Interviewer: The target is a STAS domain-containing protein from Nitrospirota: MEITNISNSEVTIEGHIKTIEDYQKIKQALNAIIVDGQKKITINIPQSLTMTSSVIGYLLKLVFENKIDLSIMVKDEKLLNLLDVLNLVAVFKVKKM

The starting design is a 77-residue minibinder: SEETIDEILEALNEDIKEAIEAAREGKEEDGDDLADILKFLDILFRIVKNAESRRARRAIARFHKRGKEELEKYLNQ

Predicted starting complex, target first:
Amino acid sequence: MEITNISNSEVTIEGHIKTIEDYQKIKQALNAIIVDGQKKITINIPQSLTMTSSVIGYLLKLVFENKIDLSIMVKDEKLLNLLDVLNLVAVFKVKKM
Amino acid sequence: SEETIDEILEALNEDIKEAIEAAREGKEEDGDDLADILKFLDILFRIVKNAESRRARRAIARFHKRGKEELEKYLNQ
Repeated sequence: MEITNISNSEVTIEGHIKTIEDYQKIKQALNAIIVDGQKKITINIPQSLTMTSSVIGYLLKLVFENKIDLSIMVKDEKLLNLLDVLNLVAVFKVKKM
Repeated sequence: SEETIDEILEALNEDIKEAIEAAREGKEEDGDDLADILKFLDILFRIVKNAESRRARRAIARFHKRGKEELEKYLNQ
């Protein structure tokens, strides 16, 4: 899994979110944006089929504790369904790519 | 075809078990992923109270209870 900064507040996560190493990469990339002072973050997820419990928990922390205006763009229908079933579409402002 | 809530929650529970195993093996620094998993469980439990179906609420409540018990068992050993 690789993360590319598109702008100072937008990233693309390439590949699949599966491991604790993937979680740590996501956390490091987004923490850097927050430390830079951004209040809005856009995350593009063009391939991943899933999202892990630790990643979901981290993103929920960003929304509810750090007050980040989060938007997640999702391509895969399985990932969209996972977020919808968990009632997270409104929380993460999820849209289909 | 679309995954059911039970299939999704089982996969998420396996993520929790894997995080606990990594922590036992010393692969996790400072336990940050376990803290984030606890955040997930606590917020999910609050969100589910407004969920659309009683079946979904029950499944998520069981998942929440199981996940919390697994984490507490690790912390108390």

Where do they meet?

Designer: The binder's first helix lies against the target's Thr52, Ser53, Leu82, Val85 and Leu86. Its second runs past the target's Tyr23 and along the helix from Ser53 to Glu65. These structures come from modeling, so every effect on binding is a prediction, not a measurement.

Interviewer: Take L9W/K39W. The binder's Leu9 grazes the target's Leu86, while Lys39 rests on Lys61 and forms a salt bridge with Glu65. Could these swaps cost the binder some grip?

Designer: Yes, the predicted grip loosens drastically, and no reliable binding arrangement emerges. Two bulky tryptophans may be more than the fit allows, though I can't separate their effects.

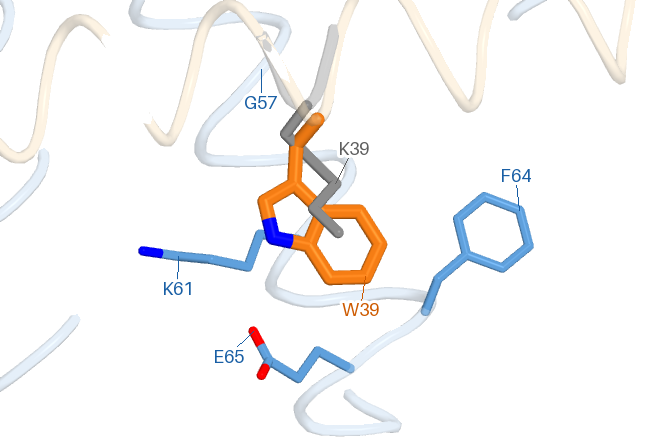
K39W beside the target's Gly57, Lys61, Phe64 and Glu65, with the old side chain gray, the new one orange and target residues blue. Only one of the repeated predictions is pictured each time, with dashes for its possible hydrogen bonds; a bond that most other predictions lack is treated as absent in the text.

Interviewer: In I43V/I47V, Ile43 starts against the target's Leu60 and Phe64, and Ile47 against Leu88. Is this mutant an improvement?

Designer: No, it's predicted to be on par, so the starting design remains the incumbent, our best so far. Val43 keeps both partners, and Val47 meets the target's Asn87 instead, with a backbone hydrogen bond. Slightly smaller hydrophobic side chains seem tolerable here.

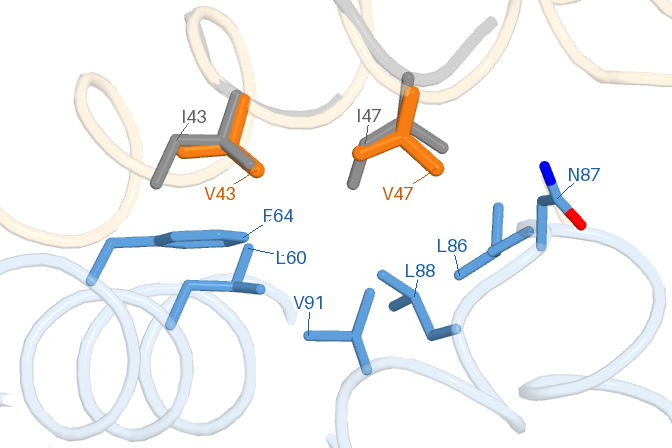
I43V/I47V with the target's Leu60, Phe64, Asn87 and Leu88.

Interviewer: Glu2 leans on the target's Asn81, and Ile8 on Leu82 and Val85. Say whether E2R/I8V hurts or helps.

Designer: It helps predicted binding and becomes the incumbent. Arg2 hydrogen-bonds to the target's Asn81 and forms a salt bridge with Asp84, while Val8 adds Leu86 to its contacts. Complementary charge and a snugger hydrophobic fit could both contribute.

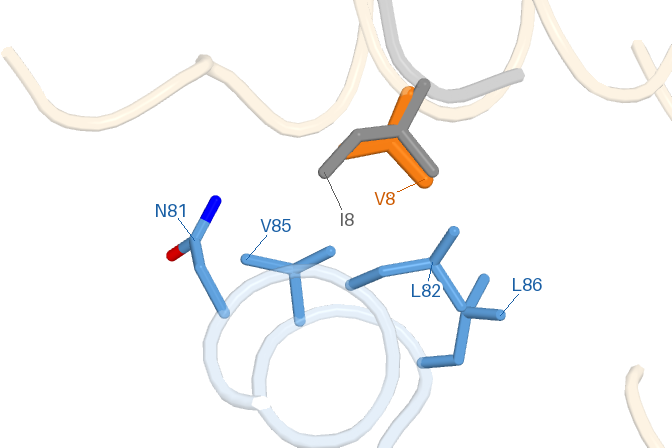
I8V among the target's Asn81, Leu82, Val85 and Leu86.

Interviewer: Ile37 covers the target's Ser53 and Ser54, and Phe40 covers Ser53 and Ile56. Could I37E/F40L weaken the hold?

Designer: Yes, the modeled hold is far weaker, with no trustworthy placement. Burying a charge and removing an aromatic ring could each disrupt the middle of the interface.

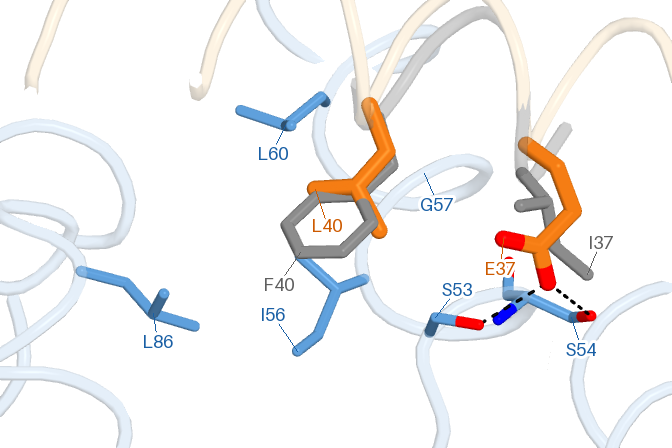
I37E/F40L near the target's Ser53, Ser54, Ile56 and Gly57.

Interviewer: Does E3I/I37L improve on the incumbent? Glu3 has a backbone hydrogen bond with the target's Asn81, and Ile37 sits on those two serines.

Designer: No, it's a large predicted step backward. Ile3 touches Asn81 without that bond. Leu37 keeps both serines, but the binder's Asp32 loses its backbone bond to the target's Tyr23 as nearby contacts rearrange. Even a similar side chain may shift the helix, though either swap could be responsible.

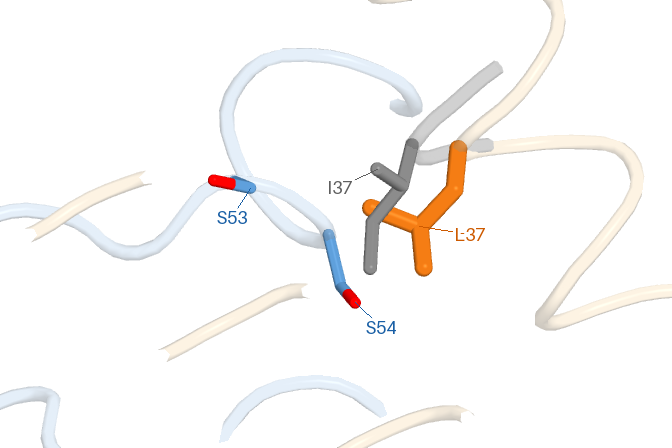
I37L beside the target's Ser53 and Ser54.

Interviewer: Val8 nestles against the target's Leu82, Val85 and Leu86, and Leu44 also meets Leu86. Does V8A/L44A hurt or help?

Designer: It hurts predicted binding badly. Ala8 only skims Leu82 and Val85, and Ala44 loses steady contact. Methyl groups are probably too small to cover this hydrophobic patch.

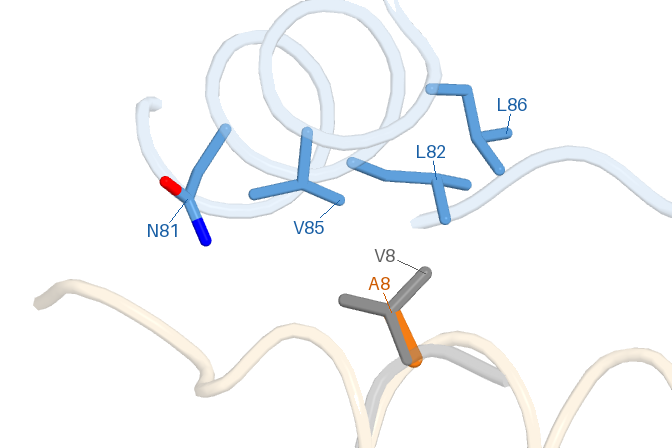
V8A with the target's Leu82, Val85 and Leu86.

Interviewer: Glu29 has no lasting target contact, and Lys39 pairs with the target's Glu65. Could E29K/K39F loosen the grip?

Designer: No, the computed grip stays about as before, and the incumbent stands. Lys29 brushes the target's Gln24, while Phe39 spreads over Leu60, Lys61, Phe64 and Glu65. The added packing may simply offset the lost salt bridge.

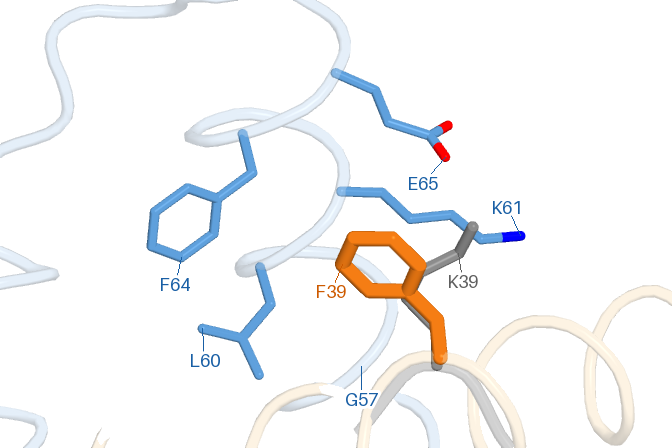
K39F against the target's Leu60, Lys61, Phe64 and Glu65.

Interviewer: Asp15 touches the target's Thr52. Ile47 now meets Phe64 and Asn87, with a backbone bond to the latter. Is D15L/I47V an improvement?

Designer: No, the prediction is far worse, and the docking becomes uncertain. Since an earlier mutant tolerates I47V, I suspect Leu15, which puts a greasy side chain beside polar target residues.

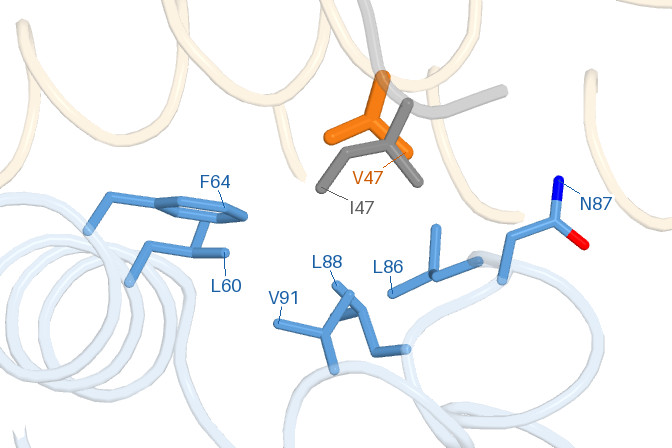
I47V near the target's Phe64, Asn87, Leu88 and Val91.

Interviewer: Say whether D15E/D33E hurts or helps. Asp15 rests on the target's Thr52, and Asp33 on Ile20 and Tyr23.

Designer: Neither, by prediction, so it isn't kept. Glu15 hydrogen-bonds to the target's Ser53 and Glu33 reaches Ser54, but the binder's Leu12 loses its backbone bond to Ser53. The longer acids appear to trade one interaction for another.

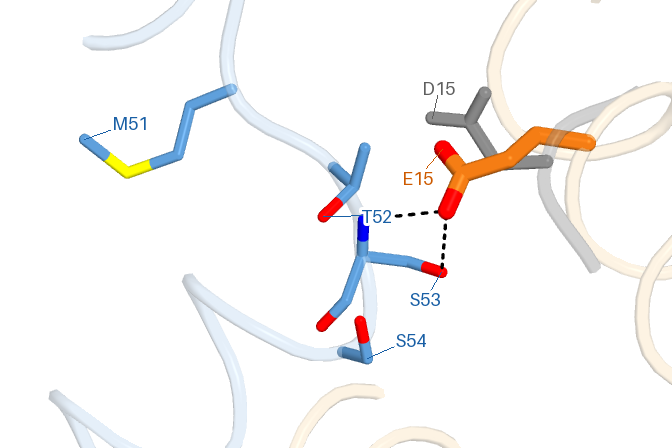
D15E beside the target's Thr52, Ser53 and Ser54.

Interviewer: Leu12 bonds to the target's Ser53 through the backbone and lies against Leu86, while Asp15 meets Thr52. Could L12T/D15Q cost some grip?

Designer: Yes, a great deal in the model. Thr12 and Gln15 hydrogen-bond to the target's Ser53 and Ser54 respectively, but the binder shifts. Position 12 leaves Leu86, and Arg2 and Glu3 lose their bonds to the target's Asn81. The new polar contacts apparently don't make up for the original seating.

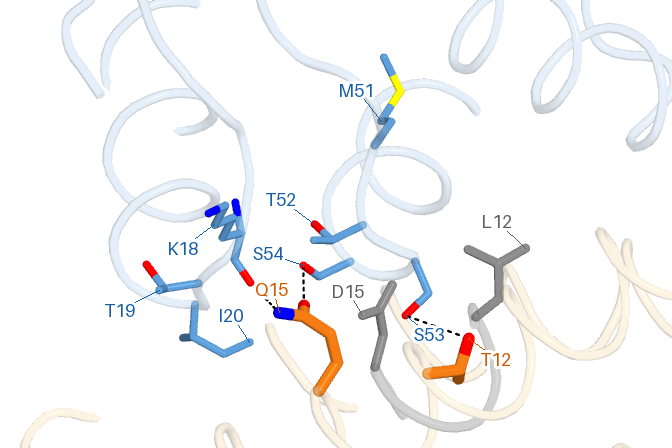
L12T/D15Q near the target's Ile20, Thr52, Ser53 and Ser54.

Interviewer: Val8 contacts the target's Leu82, Val85 and Leu86, and Ile16 just reaches Ser53. Is V8F/I16Y better than the incumbent?

Designer: No, it's predicted to be much worse, with no dependable binding mode. Either ring might crowd the first helix away from the target.

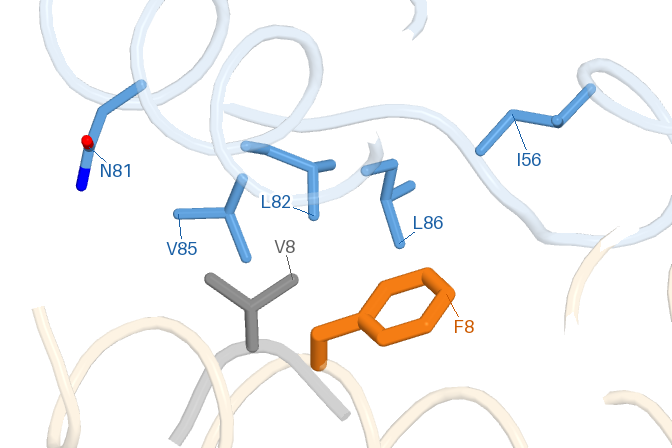
V8F among the target's Ile56, Leu82, Val85 and Leu86.

Interviewer: Lys39 has its salt bridge with the target's Glu65, and the binder's Ile60, in its third helix, grazes Val85. Does K39Y/I60V hurt or help?

Designer: It helps in the prediction, and this mutant becomes the incumbent. Tyr39 lies across the target's Leu60, Lys61 and Glu65 and hydrogen-bonds to Glu65. Val60 makes no persistent contact. Tyrosine plausibly combines ring packing with a polar link that phenylalanine can't make, although I60V may contribute too.

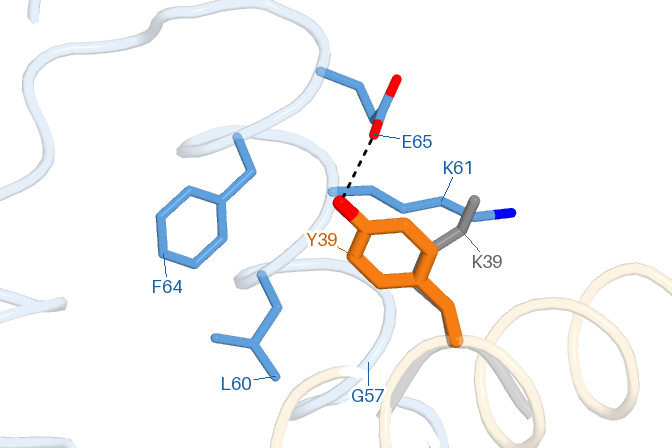
K39Y against the target's Leu60, Lys61, Phe64 and Glu65.

Interviewer: Neither Glu29 nor Ala59 consistently touches the target. Could E29R/A59L weaken binding?

Designer: Yes, predicted binding falls sharply. Neither new residue engages the target, so the contacts don't explain it. An effect on the binder's own fold is only a guess.

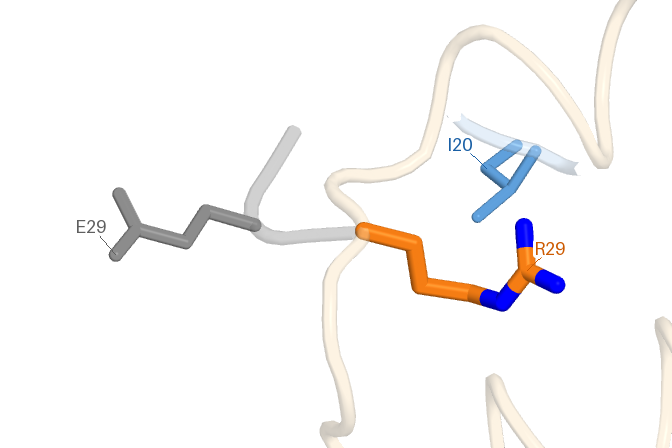
E29R with the target's Ile20.

Interviewer: Ile5 sits on the target's Val85, and Leu12 links Ser53 and Leu86. Is I5L/L12K an improvement?

Designer: No, it's a big step backward in the model. Both positions lose steady contact, and the binder's Glu3, Val8 and Asp15 each lose an interaction. A charged lysine beside the target's Leu86 may dislodge the first helix.

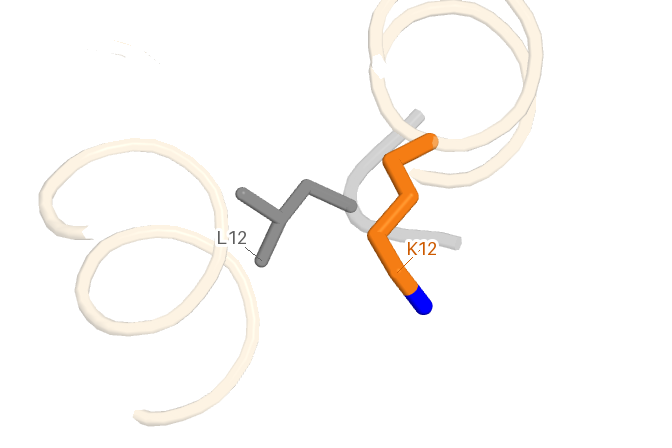
L12K, with the old binder overlaid on the new pose and no target residue close enough to draw.

Interviewer: Say whether I5L/D6K hurts or helps. Ile5 meets the target's Val85, while Asp6 has no regular partner there.

Designer: It hurts predicted binding, though less than the previous mutant. Leu5 still touches Val85 and Lys6 finds no partner, so the contacts leave the loss unexplained.

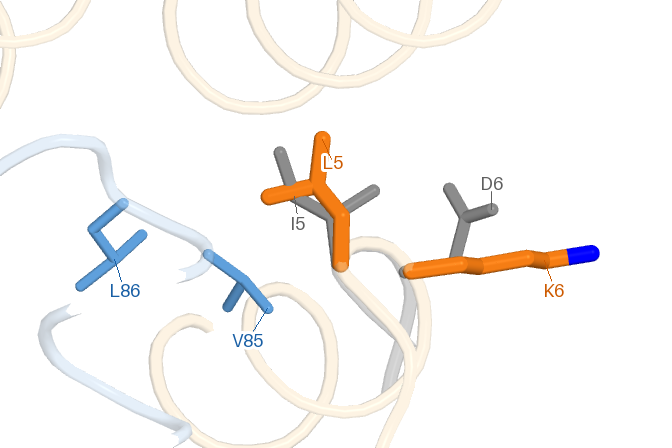
I5L/D6K with the target's Val85 and Leu86.

Interviewer: Ala19 makes no sustained target contact, and Ile47 now only brushes Asn87, Leu88 and Val91. Could A19V/I47R cost some grip?

Designer: Yes, the expected grip is far looser. Arg47 bonds to the backbone of the target's Asn87 and touches Val91. Val19 grazes the target's Ile20, which the binder's Glu28 no longer contacts. Charge near hydrophobic residues or crowding at position 19 might outweigh the new bond.

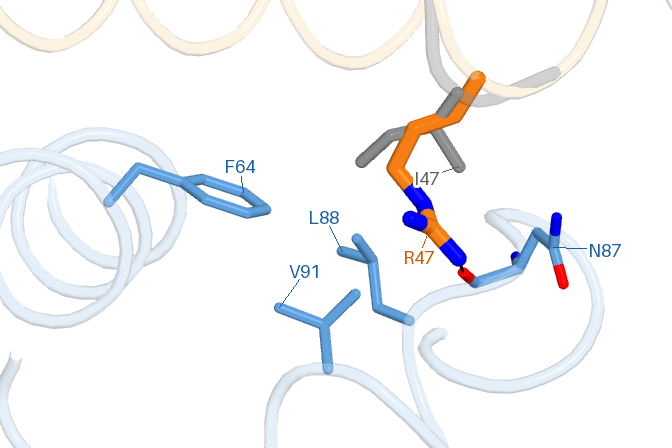
I47R near the target's Phe64, Asn87, Leu88 and Val91.

Interviewer: Glu3 has a salt bridge with the target's Lys78 and a backbone bond to Asn81, and Val8 spans Leu82, Val85 and Leu86. Does E3K/V8A beat the incumbent?

Designer: No, it's predicted to fall far behind. Lys3 disengages, Ala8 keeps only Leu82, and Arg2 loses the target's Asn81 and Asp84. Repulsion from Lys78 and thinner packing could together release this end of the binder.

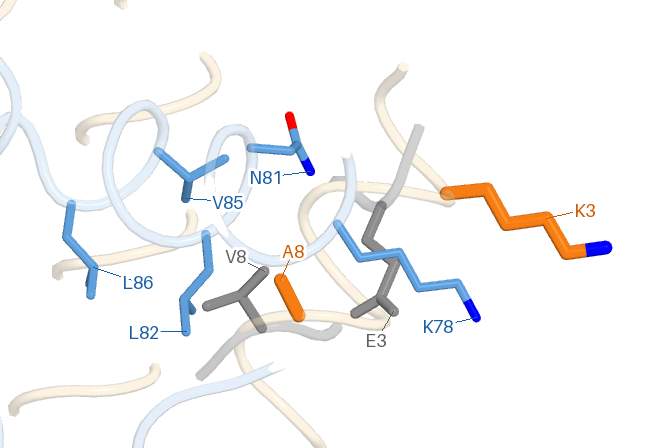
E3K/V8A with the target's Lys78, Asn81, Leu82, Val85 and Leu86.

Interviewer: Tyr39 covers the target's Leu60, Lys61 and Glu65, hydrogen-bonding to Glu65, and Ile43 meets Leu60 and Phe64. Does Y39W/I43V hurt or help?

Designer: It hurts, according to the model. Both positions keep their neighbors, but Trp39 lacks the hydrogen bond. With I43V tolerated earlier, that missing bond is the likelier cause.

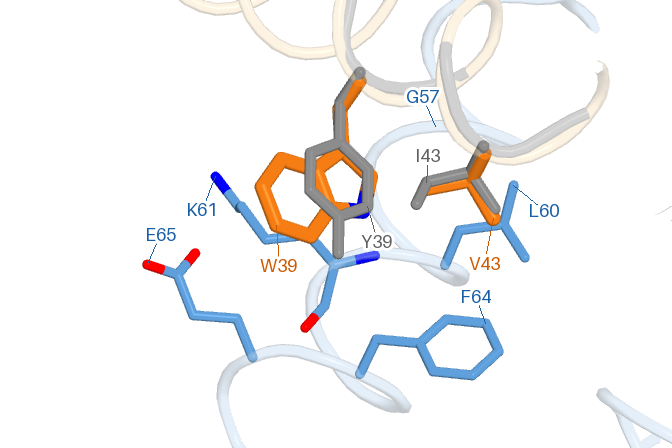
Y39W/I43V beside the target's Leu60, Lys61, Phe64 and Glu65.

Interviewer: Ile16 lightly touches the target's Ser53, and Phe40 lies on Ser53 and Ile56. Could I16L/F40K loosen the grip?

Designer: Yes, severely in the prediction, leaving no convincing bound arrangement. I suspect Lys40, which puts a charge where a hydrophobic ring sat, though I16L isn't tested alone.

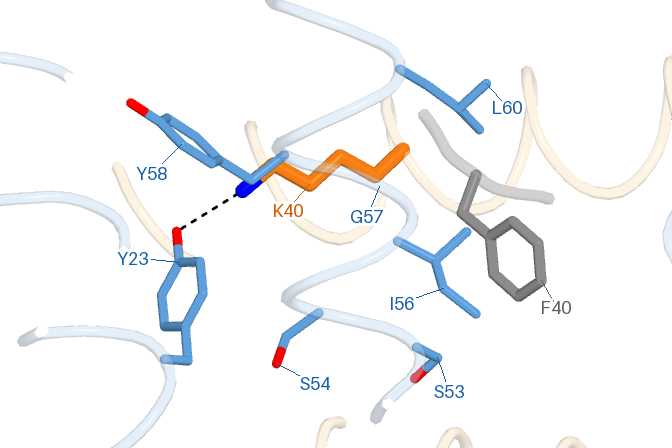
F40K among the target's Ser53, Ile56, Gly57 and Leu60.

Interviewer: Which design comes out best overall?

Designer: The one carrying E2R/I8V/K39Y/I60V, which is predicted to bind far better than the start, with a confidently modeled interface: SRETIDEVLEALNEDIKEAIEAAREGKEEDGDDLADILYFLDILFRIVKNAESRRARRAVARFHKRGKEELEKYLNQ

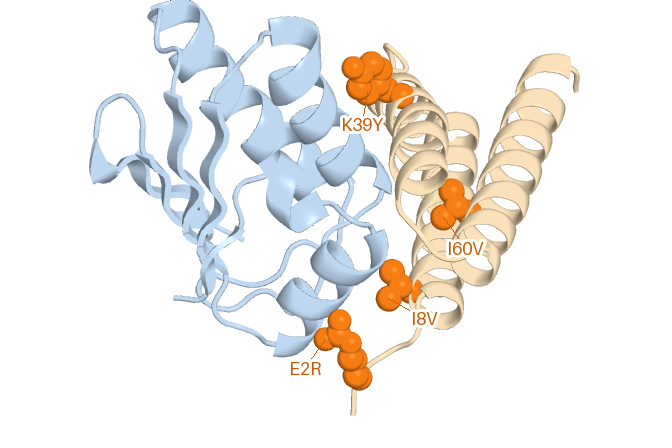
The whole final complex, with the target pale blue, the binder pale orange and side chains that differ from the start as orange spheres.

Interviewer: So what does this target want from a binder?

Designer: The predictions favor medium-sized hydrophobic side chains over the target's Leu82, Val85 and Leu86, supplied by Ile5, Val8, Leu12 and Leu44. Along the target's Ser53 to Phe64 stretch, they favor the binder's Ile37 and Phe40, with isoleucine or valine at 43. Tyrosine suits position 39, where it can both pack and hydrogen-bond to the target's Glu65.

Around that core, they favor matched polar groups: Arg2 for the target's Asn81 and Asp84, Glu3 for Lys78, and an acid at 15 near Thr52. The binder's Asp32, Asp33 and Asp36 also help form the interface around the target's Tyr23, Lys27 and Lys61.

They disfavor alanine or a large ring at 8, polar replacements at 12, charges at 37, 40 or 47, and giving up the acid at 3 or 15. Because the swaps come in pairs, each of these single-position preferences remains an inference.